Interviewer: We start with a nanobody designed against a bacterial RidA family protein.

The target: MPRDIIYTPKAAKPPPMYSQAVRAAGLVFVSGTAPTDPETGQFVGSTVQEQTRQCLTNIAAILEAAGSAMDKIVSVTIVLADEDDFAGMNEEYLRWFPANPPARQGAKLPARVPGLKVSIAAIAEA

The starting binder: QVQLQESGGGLVQPGGSLRLSCAASGDNFSLYDVGWYRQAPGHQRELVAVKMINGITYYTESVKGRFTISRDNARKMVYLQMNSLKPEDTAVYYCNAVEWLYGPFVGQYKHYWGQGTQVTVSS

The two are predicted to dock like this:
Amino acid sequence: MPRDIIYTPKAAKPPPMYSQAVRAAGLVFVSGTAPTDPETGQFVGSTVQEQTRQCLTNIAAILEAAGSAMDKIVSVTIVLADEDDFAGMNEEYLRWFPANPPARQGAKLPARVPGLKVSIAAIAEA
Amino acid sequence: QVQLQESGGGLVQPGGSLRLSCAASGDNFSLYDVGWYRQAPGHQRELVAVKMINGITYYTESVKGRFTISRDNARKMVYLQMNSLKPEDTAVYYCNAVEWLYGPFVGQYKHYWGQGTQVTVSS
Repeated sequence: MPRDIIYTPKAAKPPPMYSQAVRAAGLVFVSGTAPTDPETGQFVGSTVQEQTRQCLTNIAAILEAAGSAMDKIVSVTIVLADEDDFAGMNEEYLRWFPANPPARQGAKLPARVPGLKVSIAAIAEA
Repeated sequence: QVQLQESGGGLVQPGGSLRLSCAASGDNFSLYDVGWYRQAPGHQRELVAVKMINGITYYTESVKGRFTISRDNARKMVYLQMNSLKPEDTAVYYCNAVEWLYGPFVGQYKHYWGQGTQVTVSS
């Protein structure tokens, strides 16, 4: 099966350089997802907790469109603007992954983006 | 930024066809994603089709195989060919464009909307 490009209007639109997700090889590869409200195109919230919630809400919609689900996530990448936000991000993150959590890695954002505190990528079973 | 003007709506019988047009004005039209939404009385505005500059074309399930979105960047036009029309397709149809914000607003985007054109499918 060649790769399937996933798109849903229920999650933040991807910029032209990448897809929301690609389904291939029995997996769904979800791109780094900003805390953007799909209706307004603006970042949601001023705290890392609010932004983490929106990132994961967008990812949930993308996975649904791909025929997958949040509980099928096997790997997560967390990208933070400020390391002082690790605790706040984890506070919200734990609400989404209370048991059998996926593998996880982290990094700092590659460039300063005003208002952006967190971006999240994921890989899930298809 | 862009301004959008739809045309081509009207009254048509079930099974008929219509072609909607959307004229864009402004700079950088080729860099915008384009789409069509519709809103029937008493319903929320819903996505009908989107054609993204990265090559993705998407249709909502209820119109797949019947509707075709296309664009002409040289003429700054967006089209929606609607075939095999059903009473359920009755709505105001809106042309849509999305501009990606760069610089201090990277990661965000802005929607532009036309004024809408009425499509009515009735016997």

How does it sit?

Designer: Every structure and outcome here is a computed prediction, with no binding measurements behind it. Numbering runs sequentially along each chain, without an antibody scheme.

The binder's CDR2 and framework L47 cover target I5, Y7 and P9. Binder D33 forms a salt bridge with target K13, while W100 in CDR3 lies along that lysine and the target's prolines P14 to P16. Binder Y109 reaches between K13 and a second target loop, T36 to F43.

Interviewer: The first candidate has two swaps in the binder, Q108K and H111R. What happens?

Designer: It comes out ahead in the prediction and becomes the parent, the design that further swaps build on. In CDR3, K108 keeps the glutamine's contact with target F43 and adds Q42. H111 only grazes target P38 and E39, whereas the longer arginine hydrogen-bonds to their backbones. Positive charge may also suit this acidic loop, but neither swap can take the credit alone.

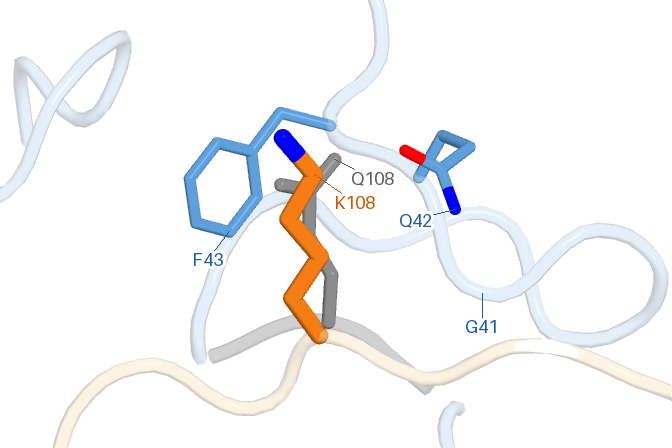
Q108K beside target G41, Q42 and F43, with the old side chain gray, the new one orange and target residues blue. Only one of the repeated predictions is pictured each time, with dashes for its possible hydrogen bonds; the text counts only contacts that most of the models share.

Interviewer: What about Y58W, in CDR2?

Designer: The prediction is essentially level, so the parent stays. Either ring rests against target Y7 and P9. The larger one finds no new partner, and binder V50 loses touch with target Y7.

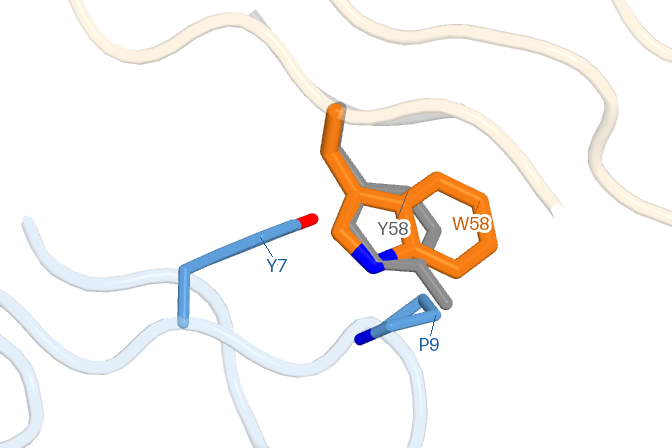
Y58W beside target Y7 and P9.

Interviewer: And W100Y together with Y109L?

Designer: That pair falls far behind in the prediction, with no reliable placement on the target. In the parent, W100 covers target K13 through P16, and the Y109 side chain hydrogen-bonds to the backbones of target K13 and P38. One swap shrinks a ring, and the other removes a ring and its hydroxyl. Either could be costly.

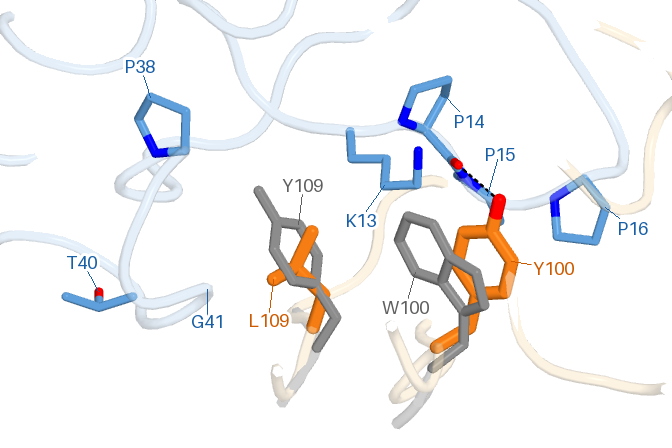
W100Y and Y109L with target K13 to P16, P38, T40 and G41.

Interviewer: How does M52F fare?

Designer: It is computed to be unfavorable. The flexible CDR2 methionine fits against target Y7 and P14, and a rigid phenyl ring may be too bulky there. That is an inference, since this candidate's placement is uncertain.

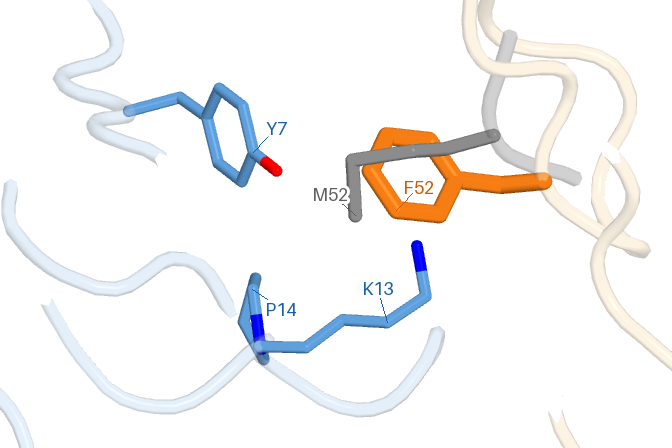
M52F near target Y7, K13 and P14.

Interviewer: Suppose I53A comes with Y109N.

Designer: Together they are predicted to destabilize the complex severely, leaving no dependable pose. Alanine lacks most of the hydrocarbon that I53, in CDR2, sets against target P16. Asparagine can form hydrogen bonds, but is probably too short to span the two target loops as tyrosine does. This pair doesn't separate those effects.

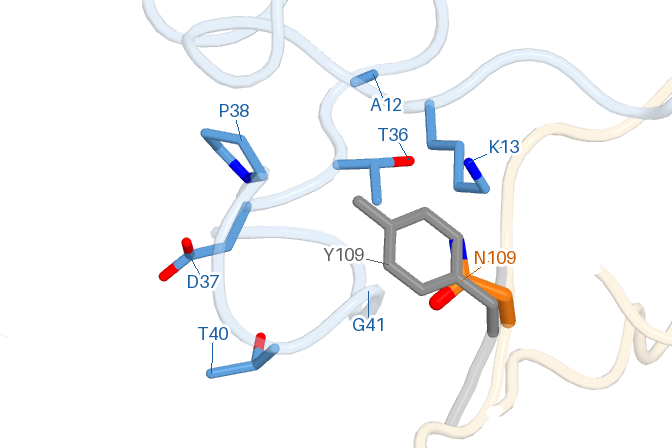
Y109N among target residues including K13, T36, P38 and G41.

Interviewer: What does Y109L do by itself?

Designer: It underperforms badly in silico, and the binder again has no clear placement. So this swap is enough for a large loss even with W100 intact. Leucine is hydrophobic, but supplies neither the hydroxyl nor the flat ring that lies against target K13, T36 and G41.

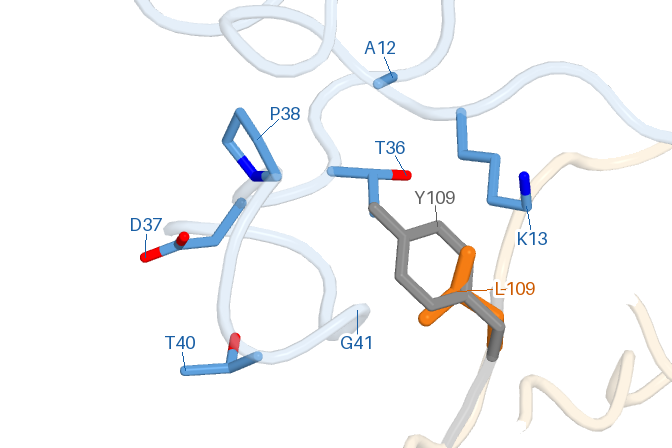
Y109L with nearby target K13, T36, P38 and G41.

Interviewer: Next door, what about K108P?

Designer: That comes out behind in the prediction. Proline still meets target F43 but gives up Q42, and the backbone hydrogen bond from binder G107 to target T36 disappears. Its constrained backbone may reshape CDR3. A new contact between binder F105 and target P110 evidently doesn't compensate.

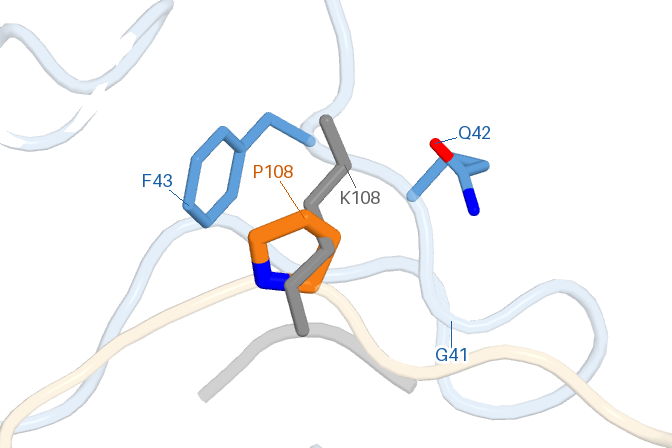
K108P beside target G41, Q42 and F43.

Interviewer: And Y58D with R111H?

Designer: The combination is computed to be strongly unfavorable, with no trustworthy pose. Aspartate puts a small charged group where a ring covered target Y7 and P9. Histidine replaces the arginine that reached the backbones of target P38 and E39. Both plausibly hurt, in unknown shares.

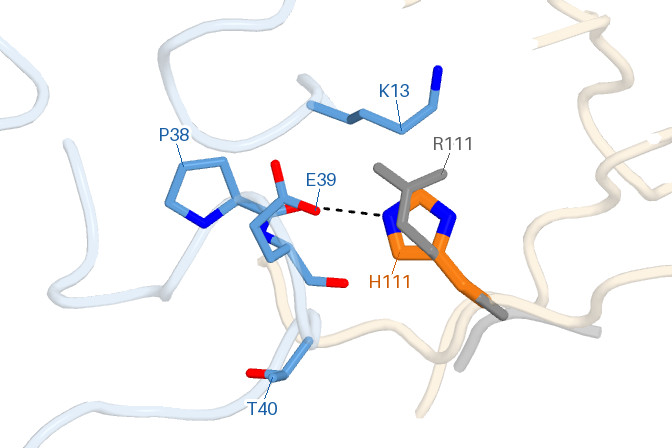
R111H near target K13, P38, E39 and T40.

Interviewer: How does K108L compare with the parent?

Designer: It trails far behind in the prediction. Leucine might seem a good partner for target F43, yet no convincing complex emerges. Lysine offers a slender chain to target Q42 and F43 with a tip that tolerates water, and a branched, nonpolar residue may be unable to do both.

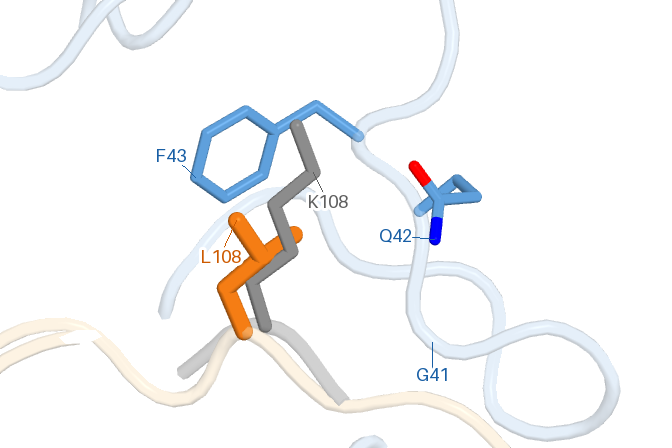
K108L alongside target G41, Q42 and F43.

Interviewer: What happens with Y109S?

Designer: Serine is predicted to destabilize the complex greatly, and the pose is unresolved. It keeps a hydroxyl, but presumably holds it too close to the binder to reach target K13 and P38. Taken with leucine, it suggests that this site needs tyrosine's ring, reach and polar tip together.

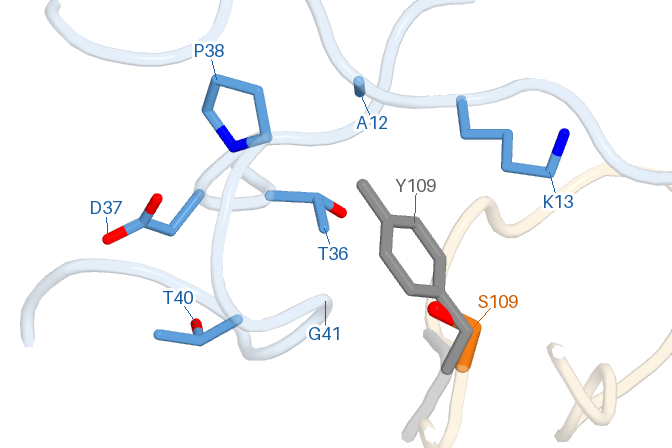
Y109S amid target residues including K13, T36, P38 and G41.

Interviewer: And K108F?

Designer: It underperforms by a wide margin in silico. An aromatic ring could in principle stack on target F43, but there is no reliable structure to support that. Like leucine, it removes the polar end beside target Q42, which suggests this position is partly exposed to water.

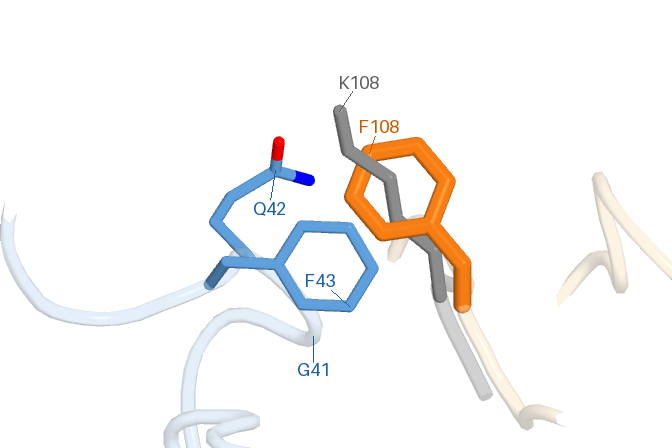
K108F next to target G41, Q42 and F43.

Interviewer: Back in CDR2, what does M52T do?

Designer: It is computed to be favorable, and this candidate becomes the parent. Threonine keeps target Y7 and lets go of P14, while binder I56 loses target I5. In exchange, binder N54 goes from simply touching target P16 to hydrogen-bonding with its backbone, and binder Y109 settles against target P38. Given the phenylalanine result, a smaller residue here may let its neighbors seat better.

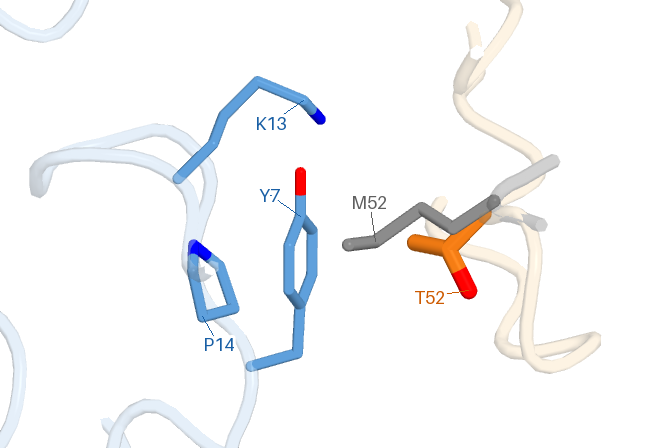
M52T near target Y7, K13 and P14.

Interviewer: On that parent, how about Y58L?

Designer: It comes out far behind in the prediction. Leucine still touches target Y7 and P9, and binder N54 even regains its packing against target P16, so the contacts don't explain the loss. Possibly a flat aromatic face suits those tyrosine and proline rings better than a branched chain does.

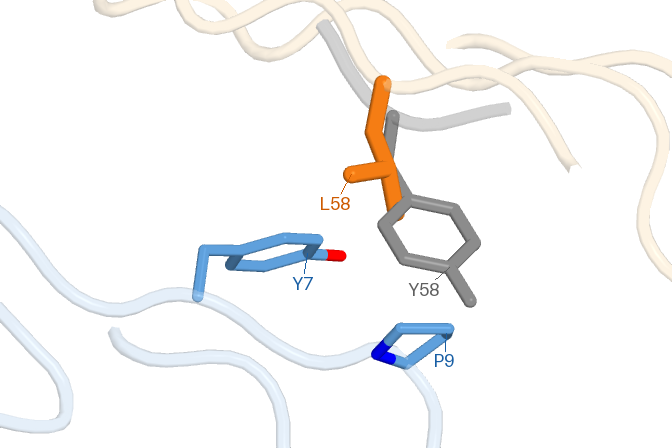
Y58L beside target Y7 and P9.

Interviewer: What about F105Y, in CDR3?

Designer: It makes no appreciable difference in silico and isn't kept. Phenylalanine has no consistent target partner, and tyrosine only brushes target Y18, A111 and V113. The position seems peripheral.

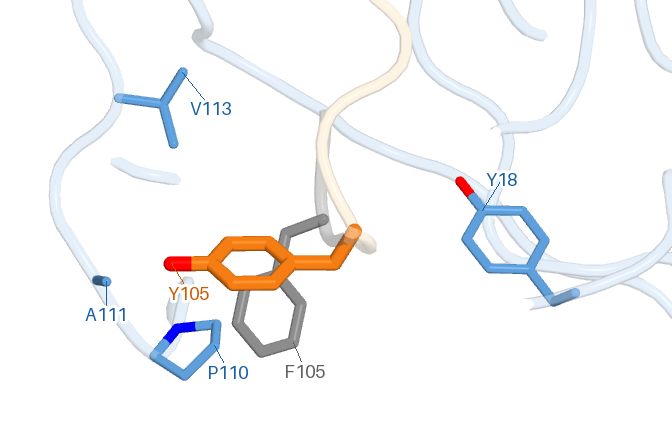
F105Y with target Y18, P110, A111 and V113.

Interviewer: And I56W combined with F105Y?

Designer: That candidate underperforms the parent in silico. In CDR2, W56 reaches target I5 as well as Y7, while Y105 skims target M17 and binder K108 gains a hydrogen bond to target Q42. However, packing is lost between binder T52 and target Y7, and between binder Y109 and target P38. Since F105Y alone is neutral, the bulky tryptophan is the likelier cause, though the swaps may interact.

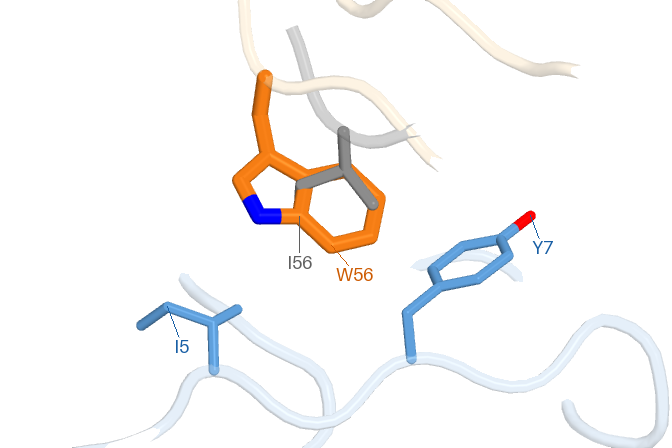
I56W beside target I5 and Y7.

Interviewer: What does Y58W do with T52 in place?

Designer: Here it is predicted to stabilize the complex, and it is carried forward. Tryptophan covers target Y7 and P9 as tyrosine does, and binder N54 adds packing against target P16. The same swap is neutral alongside M52, so the smaller threonine may give CDR2 room to use the broader ring.

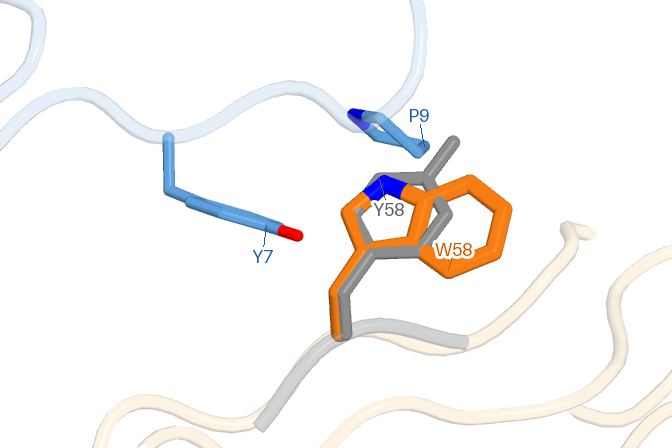
Y58W against target Y7 and P9.

Interviewer: Which design is best overall?

Designer: That one, carrying M52T, Y58W, Q108K and H111R. It comes out far ahead of the start in the prediction, though confidence in its modelled interface is only moderate.

Its sequence: QVQLQESGGGLVQPGGSLRLSCAASGDNFSLYDVGWYRQAPGHQRELVAVKTINGITWYTESVKGRFTISRDNARKMVYLQMNSLKPEDTAVYYCNAVEWLYGPFVGKYKRYWGQGTQVTVSS

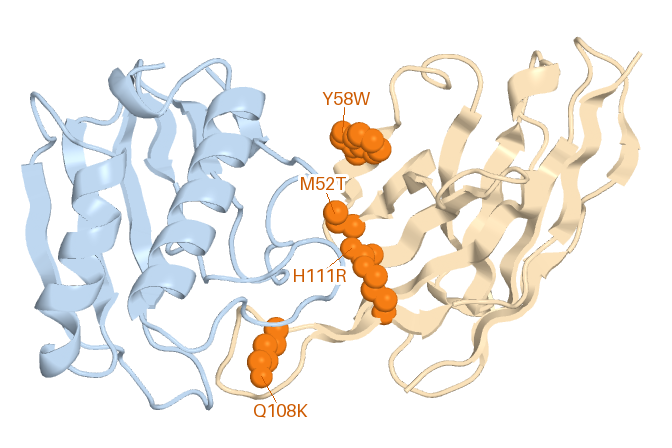
The whole final complex, with the target pale blue, the binder pale orange and side chains that differ from the start as orange spheres.

Interviewer: So what does this target want from a binder?

Designer: The predictions favor tyrosine at binder position 109, bridging the backbones of target K13 and P38. Around it, they favor a long, polar-tipped lysine at 108 beside target F43, paired with an arginine at 111 that reaches the backbones of target P38 and E39. The best model also keeps binder D33 paired with target K13 and binder W100 along the target's prolines, although neither is tested alone.

At target Y7 and P9, the preference is for an aromatic residue at binder 58, best as tryptophan with a small threonine at 52, while binder N54 hydrogen-bonds to the backbone of target P16.

In the binder, the predictions argue against shorter side chains at 109, against leucine, phenylalanine or proline at 108, and against losing the ring at 58. They also disfavor added bulk at 52, and probably at 56.